Q: The target is a TusA-like sulfurtransferase from Gammaproteobacteria, and the binder is an antibody Fv.

Target sequence: MTDQSEASQEVHQIDAVGLVCPLPILRFKKRIQGLPSGTQVEFLADDPTGRRDLQALCEITGHRIEWIREEGAGVIRYRICLA

Starting design: VH: QVQLQQSGPRLVRPSQTLSLTCAISGDSVTSEGYGWNWIRQSPSRGLEWLGYTFTGGIQYNDYAVSVKSRITVNPDTSRNQFTLQLNSVTPEDTALYYCARLDIGTSGMYWGQGTLVTVSS VL: QSALTQPASVSGSPGQSITISCTGTSSDVGGRNHVSWYQQHPDKAPKVLLYYVNKRASGVSSRFSGSKSGNTASLTISGLQAEDQADYHCSSLDALFRLVFGGGTKLTVL

Predicted structure:
């Protein structure tokens, strides 16, 4: 249950748990289409290469990872502010 | 072995829509792990990726920033093909157009033979 | 500018080895091994030579080899032959999984 992040208002959740490269990144890209600059997104993934891929994506796009939190069982939650 | 057969008009007037088709044999447009790409080549810009439709578990399309407002790439499962539509063309869109299958896991690529499209009055 | 930087031209004599570079960024060439090389003769479609940095496509001579260090990939052609005279292109996948190309290199065999 992600009730605290959802209560943060206008925080969009993107669940990519269980997906492996390149699918977590493609789902992220699909789900953010049309969202305005400054939108807060929480992205969940457990793909072993996912952190490096997301960091590179944010570097190229200007999206900012604000924090990273381990959720257990290999799942990582990323808080991202869209450029 | 996969084969890509391109078809479509060779002359398009300015402001019209360029439409090309890439028919696939020896594979399926729905096969996992492939991006189905359109690429063009001109003397002034070299090889330029335009966009793809990707079918590997998530249906996803993506396009180059330079054409994003004008382009659509779609799979057509009933005819086992994929298409390019590029709206509002200008003479700057004159180029040799290729379709290509990209193996996302290995970067291996198969190219169609190319279609020269001229945009002119 | 092209997304990836290649020299505009290189030349070599029959029997020599030459190397063509392809420089990108940590977000593309440096970030993953999805680097490919294509040979293109006049009036022909590009033909894949190498993929995944150093894997030769079926039927491609072992004279063609590839490597990568940091943000630069290299194509080496050993034992140059007249038929190697062509344009050579590189490509990579960036962090958005978009295909990016180099500007191309014209190889002249003298």
């Amino acid at each position: 249950m992600t009730d605290q992040s959802e209560a943060s208002q206008e925080v969009h959740q993107i669940d990519a748990v269980g997906l492996v490269c390149p699918l977590p990144i493609l789902r992220f890209k699909k789900r953010i289409q049309g969202l305005p600059s400054g939108t807060q997104v929480e992205f969940l993934a457990d793909d072993p290469t996912g952190r490096r891929d997301l960091q590179a994506l944010c570097e190229i796009t200007g999206h900012r990872i604000e924090w990273i939190r381990e959720e257990g069982a290999g799942v990582i939650r990323y808080r991202i502010c869209l450029a | 072995q996969v084969q890509l057969q391109q078809s479509g008009p060779r002359l398009v007037r300015p402001s019209q829509t360029l439409s090309l088709t890439c028919a696939i044999s020896g594979d399926s447009v729905t096969s996992e792990g492939y991006g189905w790409n359109w690429i063009r080549q001109s003397p002034s810009r070299g090889l330029e990726w335009l966009g793809y439709t990707f079918t590997g578990g998530i249906q996803y399309n993506d396009y180059a920033v330079s054409v994003k407002s004008r382009i659509t790439v779609n799979p057509d499962t009933s005819r086992n093909q994929f298409t390019l539509q590029l709206n509002s063309v200008t003479p700057e869109d004159t180029a040799l157009y290729y379709c290509a299958r990209l193996d996302i896991g290995t970067s291996g690529m198969y190219w169609g033979q190319g279609t020269l499209v001229t945009v002119s009055s | 500018q092209s997304a990836l930087t290649q020299p505009a031209s290189v030349s070599g004599s029959p029997g020599q080895s030459i190397t063509i570079s392809c420089t990108g960024t940590s977000s593309d060439v440096g970030g993953r091994n999805h680097v490919s090389w294509y040979q293109q003769h006049p009036d022909k479609a590009p033909k894949v030579l190498l993929y995944y940095v150093n894997k030769r496509a079926s039927g491609v001579s072992s004279r063609f080899s590839g490597s990568k260090s940091g943000n630069t990939a290299s194509l080496t052609i050993s034992g140059l032959q007249a038929e190697d005279q062509a344009d050579y292109h590189c490509s990579s996948l960036d962090a958005l999984f978009r295909l990016v190309f180099g500007g191309g290199t014209k190889l002249t065999v003298l």

How does the antibody sit?

A: Its heavy CDR-H2 lies against target Leu23, Leu26, Lys29 and Lys30, while light CDR-L3 covers target Cys21, Pro22, Ile25 and the helix around Ile60. Numbering is sequential along each chain. All structures and outcomes here are computed predictions, with nothing measured in a lab.

Q: What does light alanine 95 to phenylalanine do?

A: The mutant ranks lower than the start, which remains the baseline. Light Ala95 rests against target Ala56 and Leu57. A ring may be too bulky there, but the mutant has no reliable pose to inspect.

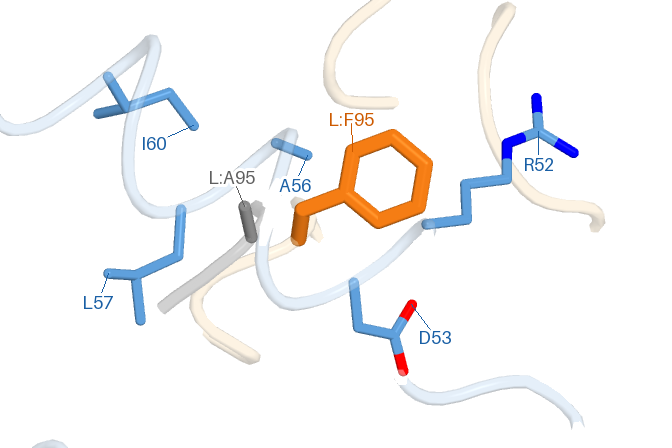
Light alanine 95 (gray) to phenylalanine (orange), with target residues including Ala56, Leu57 and Ile60 in blue. Only one of the repeated predictions is pictured each time, with dashes for its possible hydrogen bonds; the description keeps to bonds found in a majority of the models.

Q: And light leucine 93 to tryptophan?

A: This is predicted to be helpful and becomes the baseline. Leucine makes no steady contact, whereas tryptophan just reaches target Pro22. Light Phe97 gains contact with target Asp53 and heavy Ile104 with target Leu23, though light Ala95 and Leu96 lose some packing. The large ring may help by resettling its neighbors.

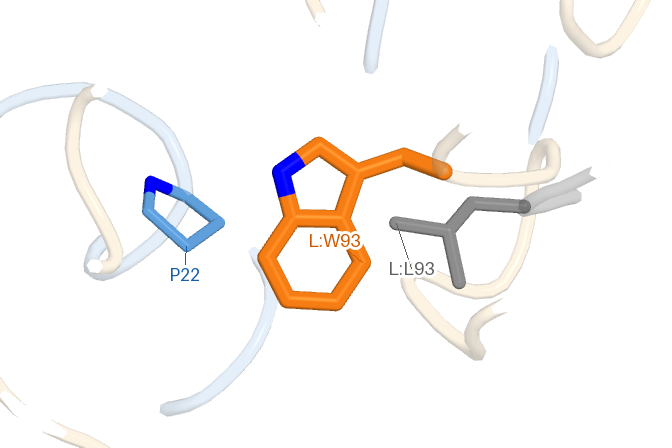
Light leucine 93 to tryptophan, beside target Pro22.

Q: What about heavy tyrosine 52 to proline, light tryptophan 93 to phenylalanine and light alanine 95 to glycine?

A: Together they are predicted to be very damaging. The original residues touch target Leu26, Pro22 and Ala56 respectively, the first two only faintly, and the mutant cannot be placed with confidence. Proline and glycine could disturb the loops, but no substitution can be singled out.

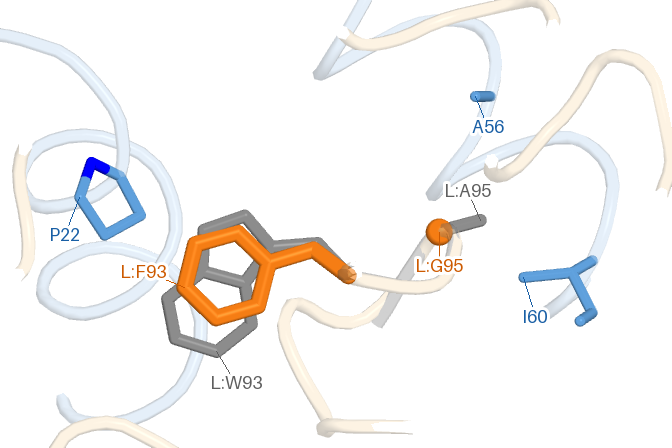
Light alanine 95 to glycine and tryptophan 93 to phenylalanine, overlaid on the baseline pose near target Pro22, Ala56 and Ile60.

Q: How does light alanine 95 to leucine fare?

A: It ranks lower. Leucine keeps alanine's contact with target Ala56 and adds Ile60, so the contacts do not explain the drop. As with phenylalanine, size may be the problem.

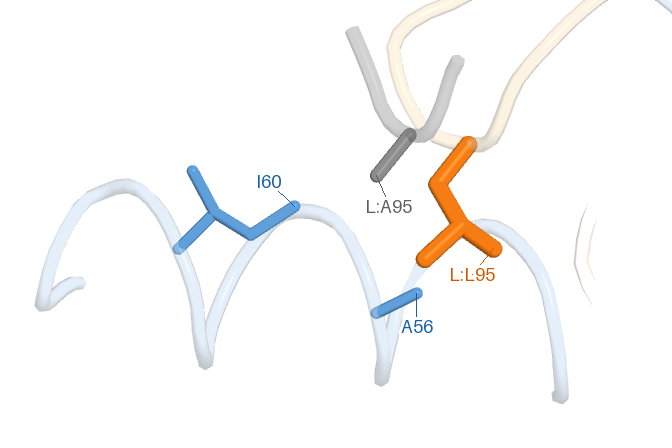
Light alanine 95 to leucine, with target Ala56 and Ile60.

Q: Suppose heavy tyrosine 52, light glycine 31 and light phenylalanine 97 all go to tryptophan?

A: That mutant is expected to be a weaker binder. Heavy Trp52 packs more fully against target Leu26, light Trp31 adds packing with target Arg52 and Ala56, and light Trp97 keeps phenylalanine's partners. Light Ala95 loses target Ala56, but the cause is unclear.

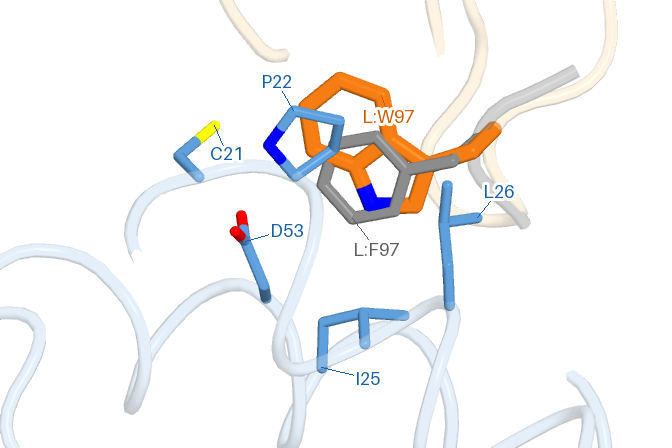
Light phenylalanine 97 to tryptophan, among target Cys21, Pro22, Ile25, Leu26 and Asp53.

Q: And light arginine 32 to asparagine?

A: It is expected to reduce affinity. Arginine forms a salt bridge with target Asp53, while the shorter, neutral asparagine finds no steady partner. Positive charge may suit this spot.

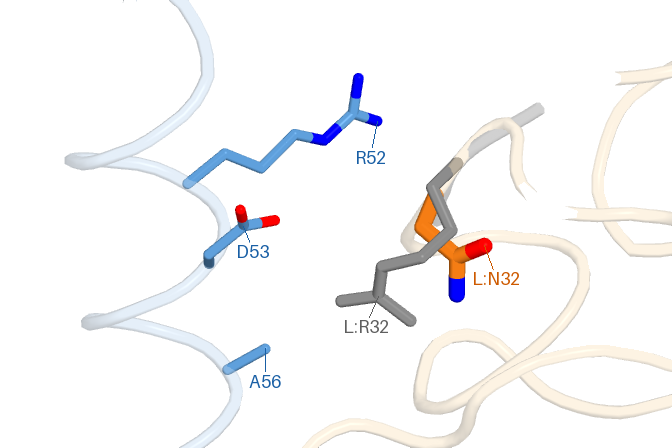
Light arginine 32 to asparagine, near target Arg52, Asp53 and Ala56.

Q: What happens with light arginine 98 to leucine?

A: The mutant ranks higher and is the new baseline. Arginine puts a positive charge close to target Lys29. Leucine only grazes that lysine, so a neutral side chain plausibly relieves repulsion.

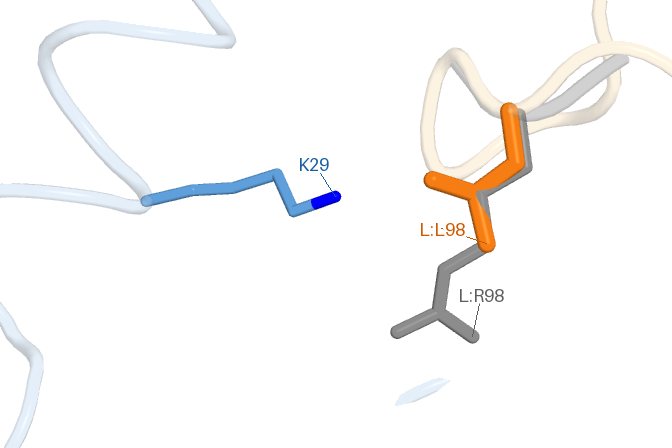
Light arginine 98 to leucine, beside target Lys29.

Q: And light leucine 98 to glutamate?

A: It ranks far lower, even though a salt bridge to target Lys29 replaces leucine's faint contact. The contacts do not account for this. One possibility is that the site disfavors either charge, since drawing a charged group out of water is costly.

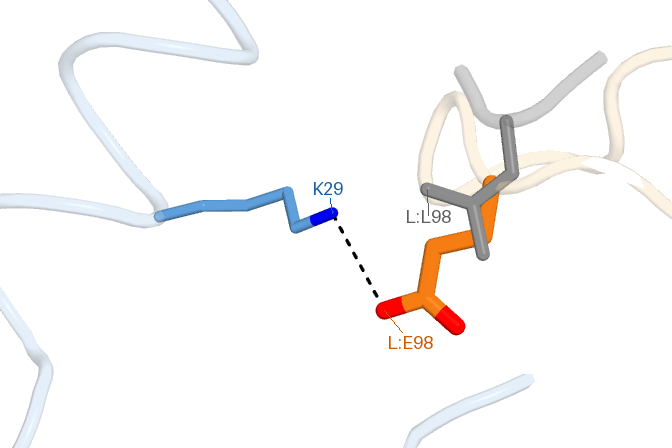
Light leucine 98 to glutamate, beside target Lys29.

Q: What about heavy phenylalanine 54 to asparagine, threonine 55 to tyrosine and isoleucine 104 to leucine?

A: The combination is predicted to be advantageous, and all three enter the baseline. The pose shifts. Heavy Asn54 trades phenylalanine's packing against target Leu26 for a hydrogen bond to Lys30, and heavy position 55, previously unengaged, gains a backbone hydrogen bond to that lysine. Heavy position 104 moves from target Pro22 and Leu23 to Leu26, while heavy Gln59 and Tyr60 pick up target Gln33. Polar partners may suit this end of the helix, though the credit belongs to the set.

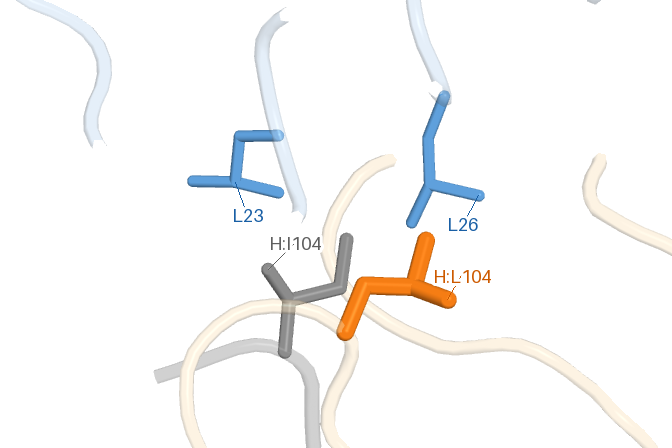
Heavy isoleucine 104 to leucine near target Leu23 and Leu26, with the old binder overlaid on the new pose.

Q: How does light tryptophan 93 to tyrosine compare?

A: A weaker binder is expected. Tryptophan now spans target Pro22 and Leu26, while the smaller tyrosine covers only Pro22. Light Phe97 also loses a backbone hydrogen bond to target Lys29.

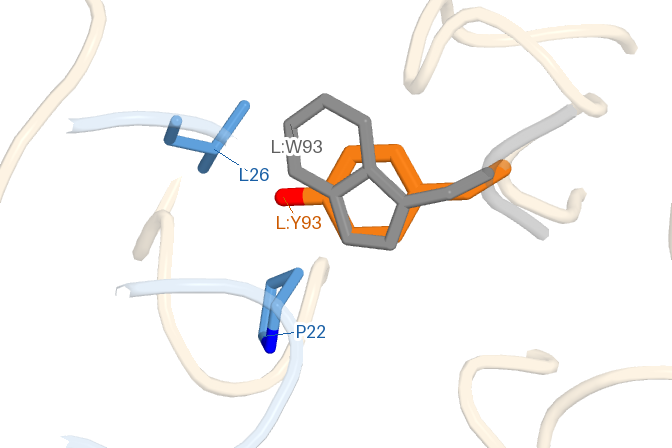
Light tryptophan 93 to tyrosine, with target Pro22 and Leu26.

Q: And light tryptophan 93 to alanine with light phenylalanine 97 to isoleucine?

A: This pair is predicted to be very harmful. Alanine loses both of tryptophan's contacts. Isoleucine keeps target Pro22 and Leu26 but gives up Ile25, Asp53 and the bond to Lys29. Removing both rings probably leaves this largely hydrophobic patch poorly covered.

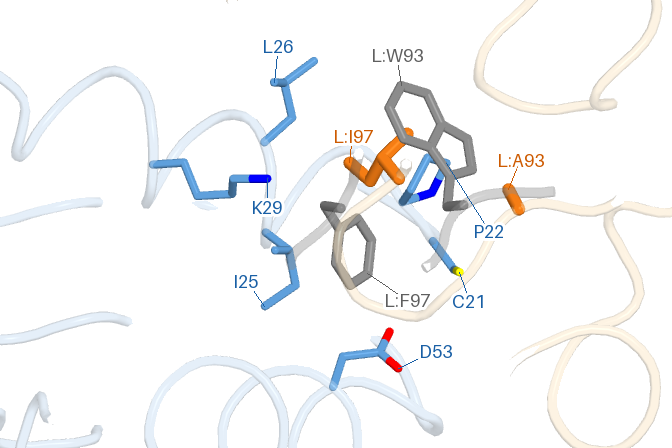
Light tryptophan 93 to alanine and phenylalanine 97 to isoleucine, around target Pro22, Ile25, Leu26, Lys29 and Asp53.

Q: What does heavy asparagine 61 to histidine do?

A: It is predicted to be tolerated, ranking about level, and the baseline stays. Asparagine brushes target Gln33, whereas histidine packs against it and makes a backbone hydrogen bond. Heavy Gln59 loses its own bond to that residue, so the changes may cancel.

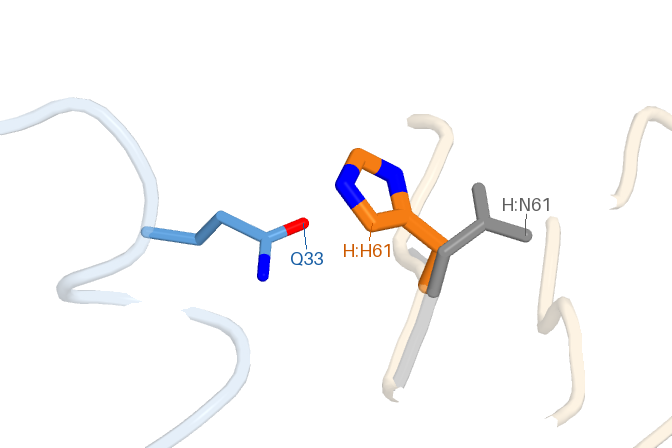
Heavy asparagine 61 to histidine, beside target Gln33.

Q: And heavy methionine 109 to leucine?

A: That is predicted to be harmless but brings no clear gain, so it is not kept. Neither side chain has a steady contact with the target.

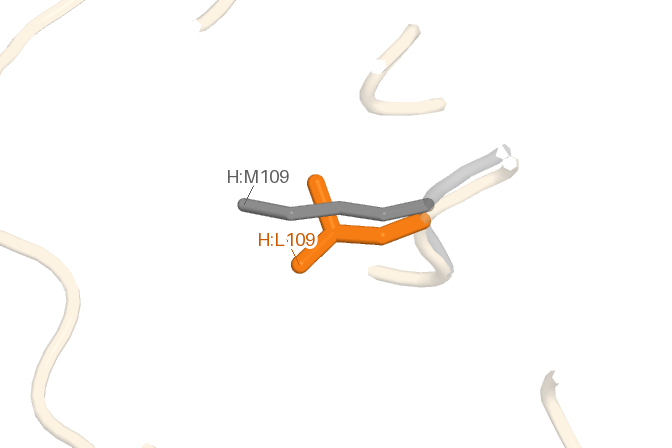
Heavy methionine 109 to leucine, with no target residue close enough to draw.

Q: What about light glycine 30 to serine with light arginine 32 to lysine?

A: The pair is expected to enhance affinity and joins the baseline. Serine just reaches target Arg52, where glycine has no steady contact. Lysine stays positive but loses arginine's packing with target Cys21 and salt bridge to Asp53. These contacts leave the gain unexplained, and neither substitution is tested alone.

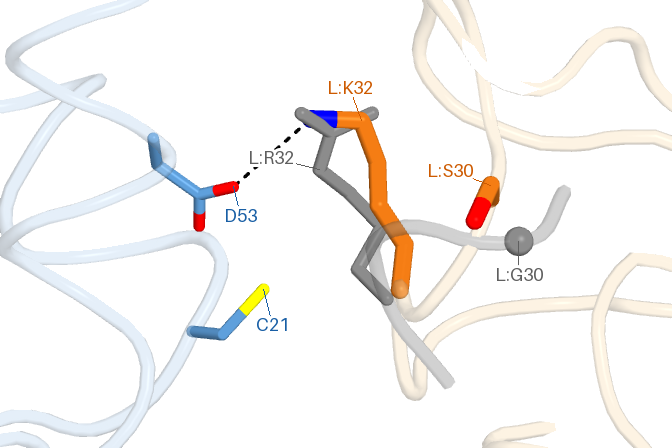
Light glycine 30 to serine and arginine 32 to lysine, with target Cys21 and Asp53.

Q: How does light tryptophan 93 to methionine fare?

A: It ranks far lower. Methionine skims target Pro22 and misses Leu26, and light Phe97 loses both target Leu26 and its bond to Lys29. A flexible hydrophobic chain seems a poor replacement for the broad, rigid ring.

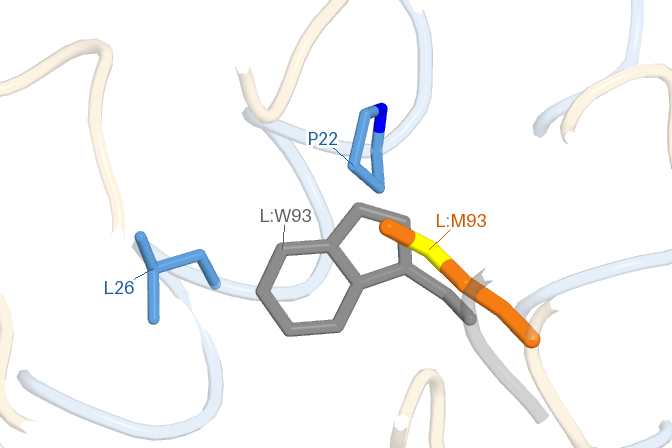
Light tryptophan 93 to methionine, with target Pro22 and Leu26.

Q: And heavy glutamine 59 to tryptophan with light phenylalanine 97 to leucine?

A: The mutant is expected to be a much weaker binder. Heavy Trp59 keeps the backbone bond to target Gln33. Light Leu97 holds the hydrophobic contacts but loses target Asp53 and Lys29, while heavy Tyr55 and Ile58 lose their bonds to target Lys30. Either substitution could be responsible.

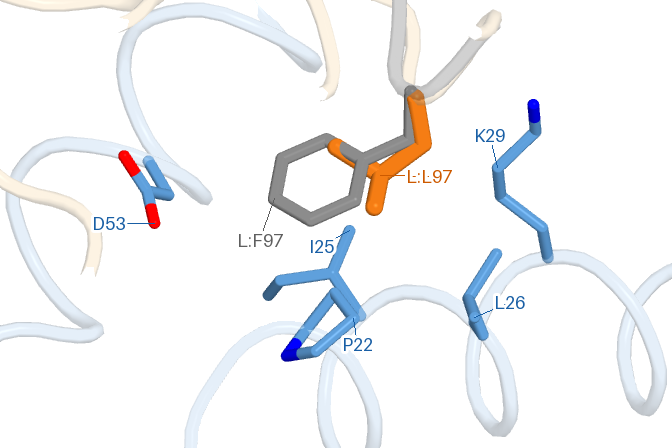
Light phenylalanine 97 to leucine, among target Pro22, Ile25, Leu26, Lys29 and Asp53.

Q: What about heavy asparagine 54 to tyrosine, tyrosine 60 to phenylalanine and leucine 104 to aspartate?

A: They are expected to reduce affinity sharply. Heavy positions 54 and 55 lose their hydrogen bonds to target Lys30, and heavy Phe60 keeps target Lys29 and Lys30 but loses Gln33. Heavy Asp104 leaves target Leu26 for Leu23, setting a charge against a hydrophobic side chain. Any of these may contribute.

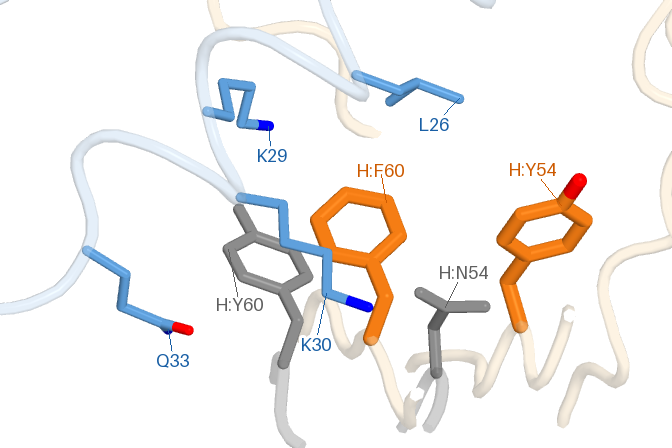
Heavy asparagine 54 to tyrosine and tyrosine 60 to phenylalanine, with target Leu26, Lys29, Lys30 and Gln33.

Q: Which design ranks highest overall?

A: The one carrying heavy Asn54, Tyr55 and Leu104 with light Ser30, Lys32, Trp93 and Leu98. It ranks far higher than the start, and its interface is predicted with confidence.

Final design: VH: QVQLQQSGPRLVRPSQTLSLTCAISGDSVTSEGYGWNWIRQSPSRGLEWLGYTNYGGIQYNDYAVSVKSRITVNPDTSRNQFTLQLNSVTPEDTALYYCARLDLGTSGMYWGQGTLVTVSS VL: QSALTQPASVSGSPGQSITISCTGTSSDVSGKNHVSWYQQHPDKAPKVLLYYVNKRASGVSSRFSGSKSGNTASLTISGLQAEDQADYHCSSWDALFLLVFGGGTKLTVL

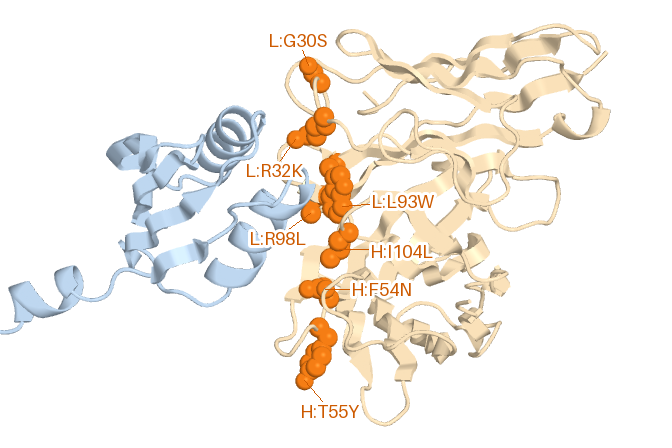
The whole final complex, with the target pale blue, the binder pale orange and side chains that differ from the start as orange spheres.

Q: So what does this target want from a binder?

A: The predictions favor aromatic cover over target Pro22, Ile25 and Leu26. Light Trp93 has the clearest support, outranking leucine, tyrosine and methionine in single substitutions. Light Phe97 and heavy Leu104 share that patch, though their evidence comes from combined changes.

Along target Lys29, Lys30 and Gln33, the favored design offers polar partners: a salt bridge from heavy Asp62, a hydrogen bond from heavy Asn54 and backbone bonds from both chains, with heavy Tyr60 lying alongside.

The predictions also favor small alanine at light 95, neutral leucine at light 98 and possibly a positive residue at light 32. They argue against shrinking light Trp93, enlarging light Ala95 or placing either charge at light 98, even when the change adds packing or a salt bridge.